The target is the bacterial enamine deaminase RidA: MPVIKHNPKELFPQYRCYSHAMEIRGDSRMLVISGLNGYLADGKTMPESFEEQAEVIWTHIQTLLRSAGMDLHNLVSVRTYLADPSYDEANVRTRVKVLGTHEPTLTVVCCRLLDPKWKLEVEAVAAT

The starting binder is a nanobody (VHH) of 112 residues: EVQLVESGGGLVQAGGSLRLSCVASGITFDFSVLAWYRQPPGNERDWVATIISKTKAYADSVKGRFTVSRDNAKNTLYLQMNSLEPEDTATYYCWDQRHDIWGQGTLVTVSS

The predicted pose of the binder on its target:
Amino acid sequence: MPVIKHNPKELFPQYRCYSHAMEIRGDSRMLVISGLNGYLADGKTMPESFEEQAEVIWTHIQTLLRSAGMDLHNLVSVRTYLADPSYDEANVRTRVKVLGTHEPTLTVVCCRLLDPKWKLEVEAVAAT
Amino acid sequence: EVQLVESGGGLVQAGGSLRLSCVASGITFDFSVLAWYRQPPGNERDWVATIISKTKAYADSVKGRFTVSRDNAKNTLYLQMNSLEPEDTATYYCWDQRHDIWGQGTLVTVSS
């Protein structure tokens, strides 16, 4: 079932690449993805840099989507929790590189993450 | 088109060493998360090692004996395997996790 973008002109223009809303119709399958951190496959090793943690997270998202028979174009919602506002430029670069022209709904905020070594955390929802 | 090709497998006696290579064509490894997996005969594919940039992680069973590394200029991922044991016998696969591309595998047989 197609996911339908809603970007009414009555709202403000999007800043960076995203959609204001996405509608999931009919008998769709949904995949709800937990907040992910940049842990490698051992579940305890984490790269130091923001860019590496972000790449690991997006790689995990792709692996989860694939396990459900989906891909990045099925993402409808992405929420990113940054440890510091200075990471937002790198956050956007990584997301645009990964998503290309795909524009899911987005939230990006700063907050104190549970572990000080975490530079970001990302949760997502996908649908087909 | 796009492929990963492993090499360097073979027969080796216990205690020996081998170096596996995985060369990418049609893509560049760039900043990707790269991994080695192995499939022992009659068993499921098991994780061995992961690398992103300079950060590395290893399965407990290989820690201290295996070293993963990469040479982005040569578009190549390596696995140095020292102090090999018969339990290391498997087909070894490289994986570019970002692009979801697997190699065809290279067989490592460790004889006692």

The site on RidA has a helical part, made of E52, E55, V56, T59, H60, Q62, T63 and R66, and a loop part, made of L40, A41, D42, K44, T45, M46 and P47. The nanobody initially meets the helical part with CDR1 and CDR3, while CDR2 spans both parts and framework residue W47 rests on the target's A41 and D42. Numbering runs sequentially along each chain, without an antibody numbering scheme. All structures and effects on binding described here are computed, and only experiments could confirm them.

The first design combines W95D and D100Y in CDR3 and gives a predicted loss. The binder's W95 only grazes the target's T63 and R66, and aspartate makes no lasting contact. Tyrosine at 100 still lies against R66 but cannot keep the salt bridge that D100 forms with it. The binder's Q97 also loses its hydrogen bond to the target's T63. The missing charge pair is a plausible cause, though either replacement could contribute.

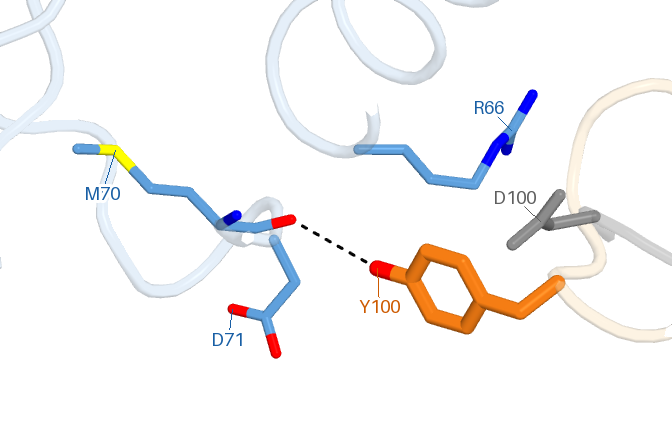
D100Y near the target's R66, M70 and D71, with the old binder laid onto the new pose, the old side chain in gray, the new one in orange and target residues in blue. Dashes in these pictures mark polar contacts in a single prediction; the description keeps to bonds found in a majority of the models.

A57G, in CDR2, leads to a predicted loss. The alanine methyl group sits against the target's L40, D42 and T45, whereas glycine only brushes L40 and T45. New backbone hydrogen bonds from binder residues 53 to 55 to the target's E52 do not compensate. Even a very small side chain seems useful against this loop.

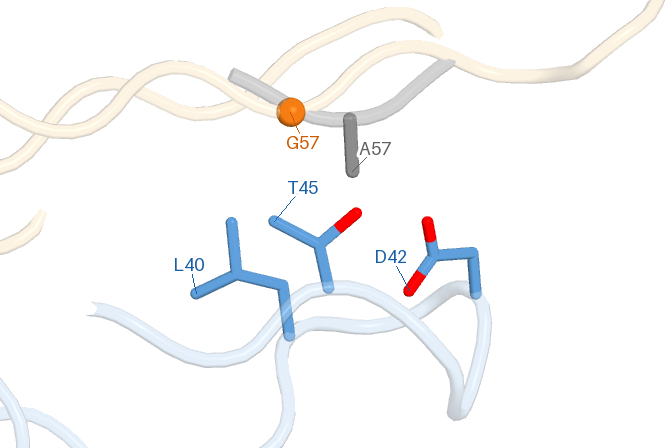
A57G with the target's L40, D42 and T45.

With I52L in CDR2, the result is a predicted loss. Isoleucine contacts the target's E52, E55 and V56. Leucine, which branches farther from the backbone, gives up E55 and reaches L40 and P47. Nearby, the binder's S53 trades its side-chain hydrogen bond to the target's E52 for a backbone one, and the binder's A57 comes away from L40 and D42. A change of shape alone appears to unsettle the neighbors.

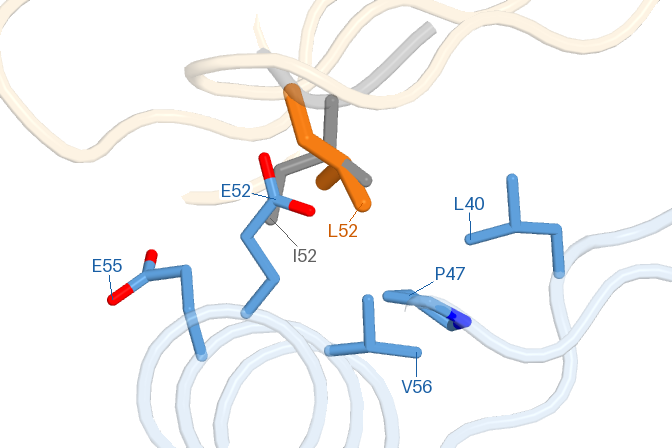
I52L with the target's L40, P47, E52, E55 and V56.

Pairing S53K in CDR2 with D100S produces a predicted loss. Lysine lies against the target's E52 without forming a salt bridge, and the serine's hydrogen bond is gone, although the binder's T55 makes one instead. Serine at 100 touches the target's R66 but has no charge to pair with it. The salt bridge between the binder's R98 and the target's E55 also disappears, so several changes may share the cost.

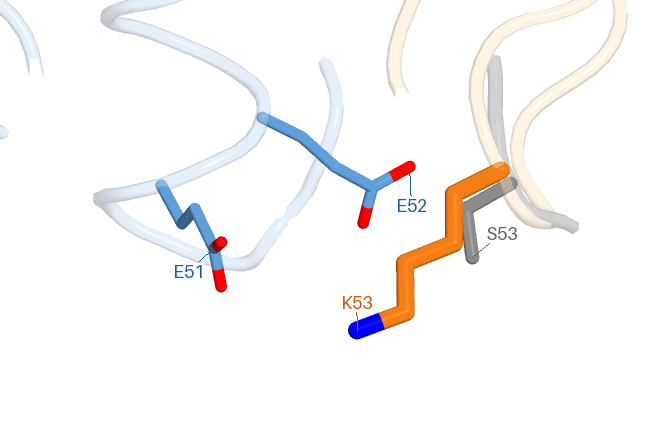
S53K with the target's E51 and E52.

K54R in CDR2 together with D100V brings a large predicted loss. The binder's K54 has little contact with the target's E52, while D100 holds the salt bridge to R66, which valine cannot make. The design has no reliable modelled placement on the target, so its contacts cannot tell us which replacement matters more.

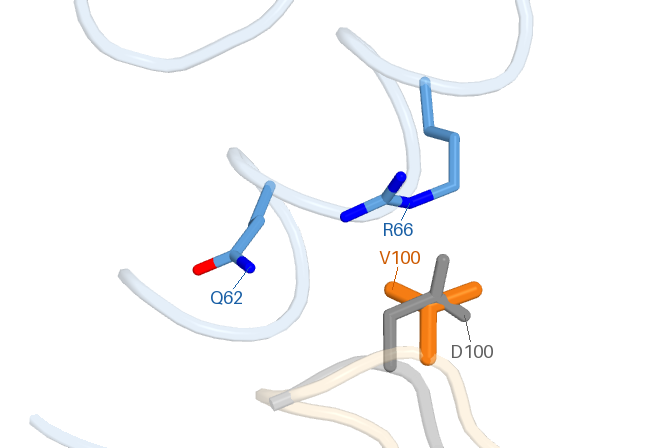
D100V with the target's Q62 and R66.

The CDR3 replacements W95K and R98Y amount to a predicted loss. Lysine at 95 finds no steady partner. Tyrosine at 98 removes an awkward approach to the target's positively charged K97, contacts its Q62 and V98, and makes backbone hydrogen bonds to its Q62 and R66. However, the salt bridge to the target's E55 goes, and the binder's Q97 loses its hold on T59 and T63. The new contacts may not be worth those they displace.

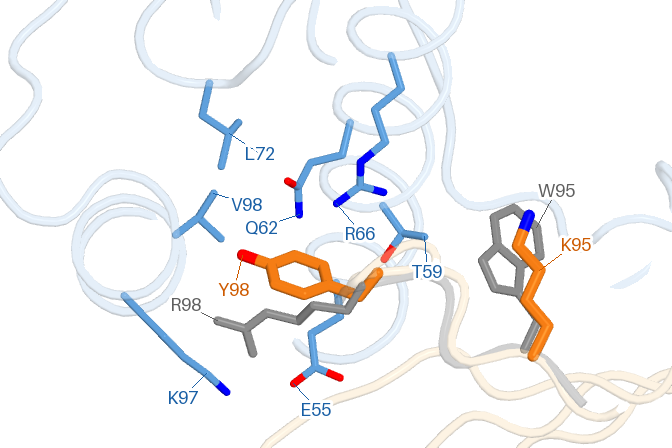
R98Y and W95K with the target's E55, T59, Q62, R66, K97 and V98.

F31R, in CDR1, yields a predicted gain. Phenylalanine lies against three target glutamates, E51, E52 and E55, and arginine only skims E51 and E55. Direct contacts therefore do not explain the result, but a positive side chain probably suits this acidic patch better than a nonpolar ring. This becomes the best design so far, and R31 is carried forward.

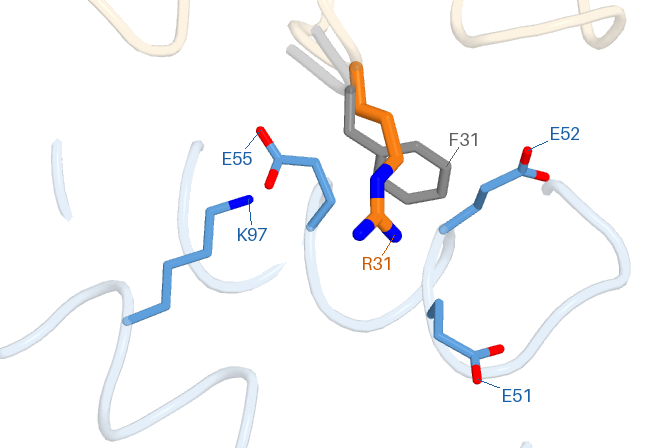
F31R with the target's E51, E52, E55 and K97.

Adding D30Q in CDR1 and T55P in CDR2 causes a large predicted loss. Neither residue at 30 engages the target, and proline at 55 touches the target's P47 just as threonine does. The differences lie nearby: the binder's T50 leaves the target's L40, and the binder's I52 leaves P47 and V56. Proline restricts the backbone and may distort CDR2, though its effect is not isolated.

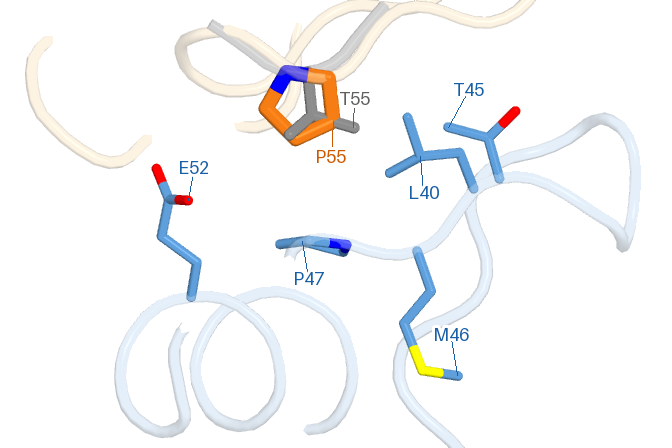
T55P with the target's L40, T45, M46, P47 and E52.

For I52M with T55D, the outcome is a large predicted loss. In the best design so far, the binder's I52 contacts the target's P47, E52, E55 and V56, and the binder's T55 also rests on P47. The new design cannot be placed with confidence. A more flexible side chain at 52 and a negative charge near the target's E52 are both possible reasons.

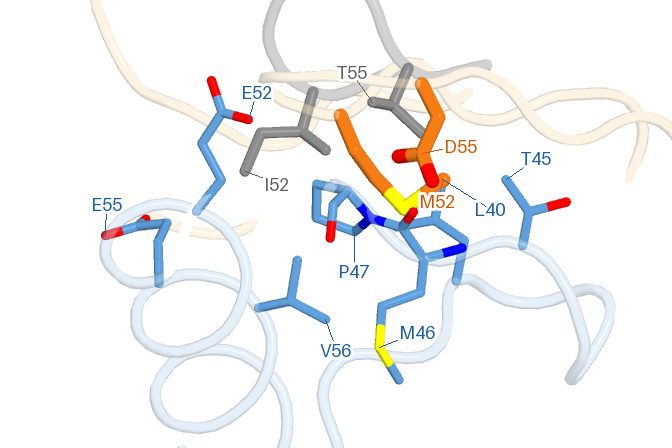
I52M and T55D, laid onto the earlier design's pose, with the target's L40, P47, E52, E55 and V56.

I52L, now in the presence of R31, registers a predicted loss. As before, leucine exchanges the target's E55 for L40, and the binder's S53 loses its side-chain hydrogen bond to the target's E52. The binder's V33 and T50 also part from V56 and L40, respectively, despite added backbone hydrogen bonds from CDR2. Seeing this in two backgrounds suggests that leucine's shape fits poorly here.

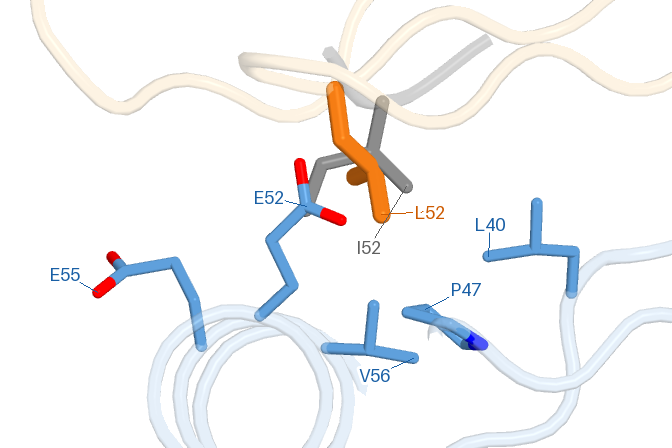
I52L in the R31 background, with the target's L40, P47, E52, E55 and V56.

V33T in CDR1 and D100E together show a predicted loss. Valine sits against the target's V56 and T59, while the more polar threonine makes only glancing contact. Glutamate preserves the charge at 100, yet this longer side chain hardly reaches the target's R66 and forms no salt bridge. The binder's Q97 also loses a backbone hydrogen bond to R66, while gaining a bond to the backbone of T59. Two conservative replacements thus each loosen a contact.

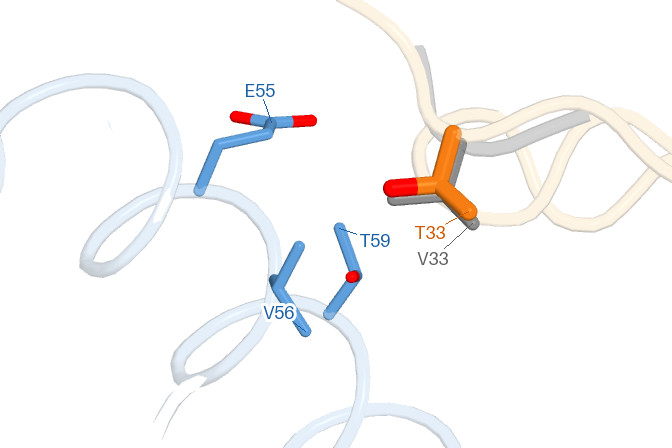
V33T with the target's E55, V56 and T59.

Combining T50N and I52Y in CDR2 results in a predicted loss. Asparagine stays on the target's L40 and adds a hydrogen bond to the backbone of A41. Tyrosine keeps the target's E52 and V56, leaves P47 and hydrogen bonds to E55. Meanwhile the binder's R98 loses its salt bridge to E55, which may offset the two new bonds.

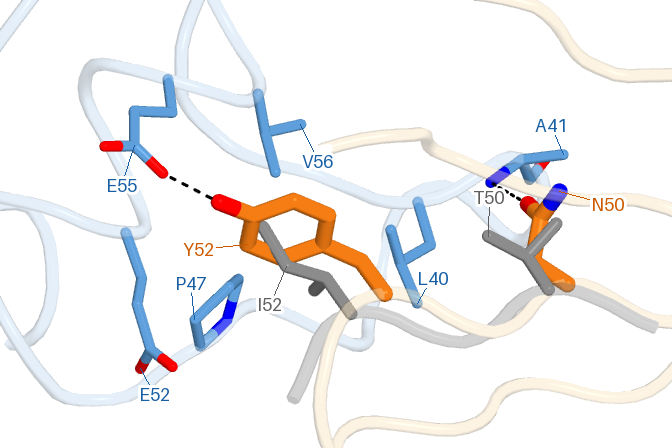
I52Y and T50N with the target's L40, A41, P47, E52, E55 and V56.

I52H with R98L gives a predicted gain. Histidine leaves the target's P47 but stays against E52, E55 and V56, adding a hydrogen bond to E55. Leucine at 98 has only faint contact with the target, so both the old salt bridge to E55 and the like-charge approach to K97 vanish. The binder's R31 now forms a salt bridge with E55, and its T55 reaches the target's L40. The likely benefit is that E55 gets two polar partners without a positive charge crowding K97, though neither replacement can be credited alone. Both are kept in the best design so far.

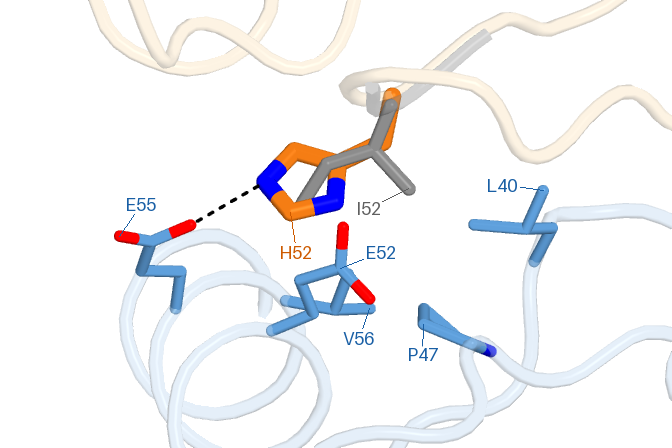
I52H with the target's L40, P47, E52, E55 and V56.

D100R on its own incurs a large predicted loss. Arginine still touches the target's R66, but the salt bridge gives way to two neighboring positive charges, and the binder's Q97 loses its backbone hydrogen bond to R66. This single replacement is the clearest evidence that the charge at 100 matters.

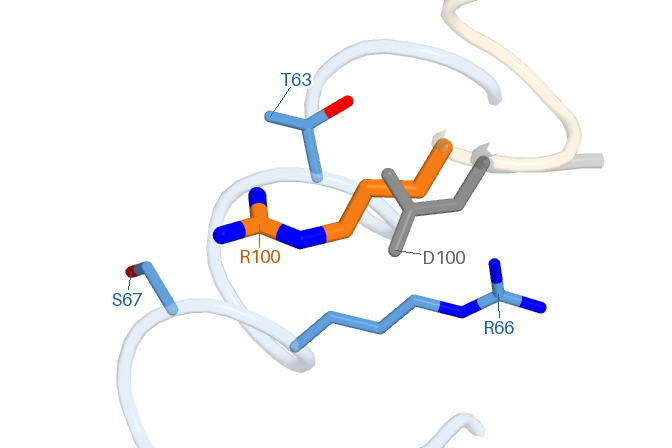
D100R with the target's T63, R66 and S67.

Making F29L in CDR1 and S53V in CDR2 leads to a predicted gain. Position 29 has no lasting target contact before or after. At 53, valine gives up serine's hydrogen bond to the target's E52 and simply rests against that residue. The contacts offer no clear explanation, and a better fit at 53 or a change in how CDR1 is supported are both possible. Both replacements join the best design so far.

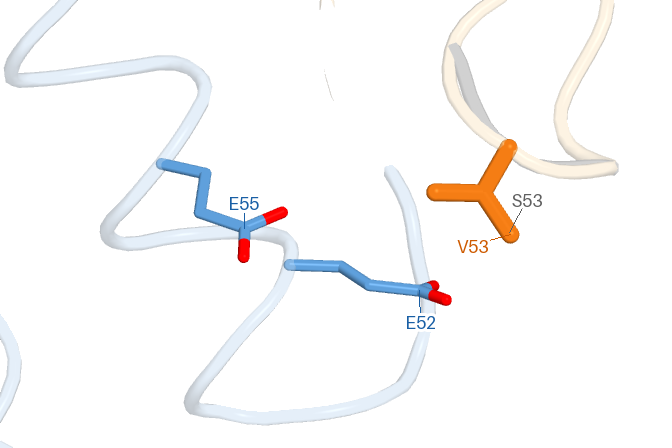
S53V with the target's E52 and E55.

S32R in CDR1 with H52F comes out as a predicted loss. Neither serine nor arginine at 32 holds a target contact. Phenylalanine covers the target's P47, E52, E55 and V56 but cannot make histidine's hydrogen bond to E55. The binder's V33 also slips off V56, although its L98 gains contacts with T59 and R66. The result is consistent with a useful polar ring at 52, but R32 may play a part.

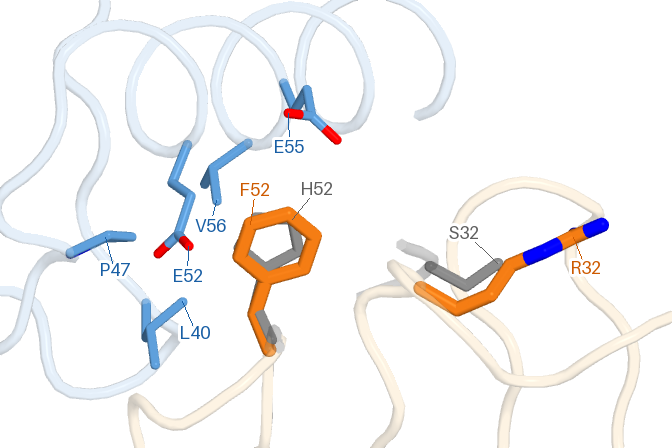
H52F and S32R with the target's L40, P47, E52, E55 and V56.

The single replacement H52K gives a large predicted loss. Histidine both hydrogen bonds to the target's E55 and lies against E52 and V56, whereas the lysine design has no dependable modelled position on the target. Although lysine might seem to suit the nearby glutamates, a long, flexible, charged chain presumably cannot stand in for the compact ring.

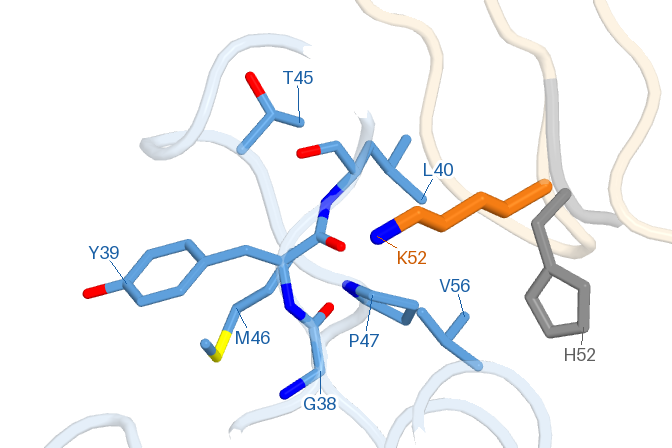
H52K, laid onto the earlier design's pose, with the target's Y39, L40, T45, M46, P47 and V56.

The best design overall carries F29L, F31R, I52H, S53V and R98L, and shows a large predicted gain over the start, with a confidently modelled interface: EVQLVESGGGLVQAGGSLRLSCVASGITLDRSVLAWYRQPPGNERDWVATIHVKTKAYADSVKGRFTVSRDNAKNTLYLQMNSLEPEDTATYYCWDQLHDIWGQGTLVTVSS

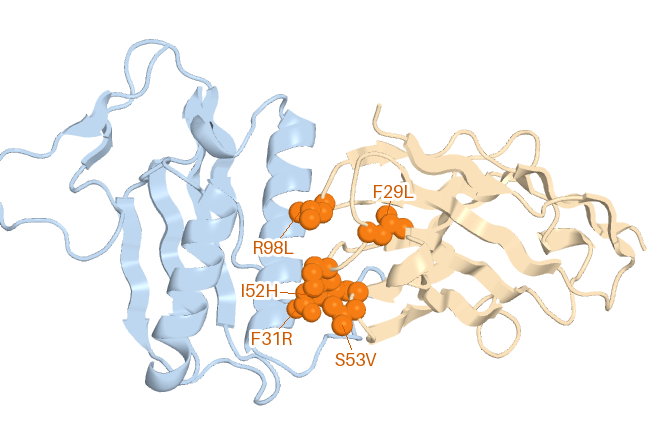
The whole final complex, with the target in pale blue, the binder in pale orange and the side chains that differ from the start as orange spheres.

Against this site, the predictions favor a binder that complements the charges of the helical part. The target's E55 is best served by arginine at binder position 31 and histidine at 52, which also covers the target's E52 and V56. These work in the company of valine at 53 and leucine at 98, neither tested alone. The target's R66 calls for aspartate at 100, since every design that replaces it, even with glutamate, shows a predicted loss. The binder's Q97 supports this end through hydrogen bonds to the target's H60, T63 and R66.

Elsewhere the predictions favor close, mostly small contacts: the binder's V33 on the target's V56 and T59, and its W47, T50, T55 and A57 on the loop from L40 to P47. They weigh against glycine at 57, leucine or lysine at 52 and a positive charge at 100, and, less certainly because these come in pairs with other replacements, against proline or aspartate at 55.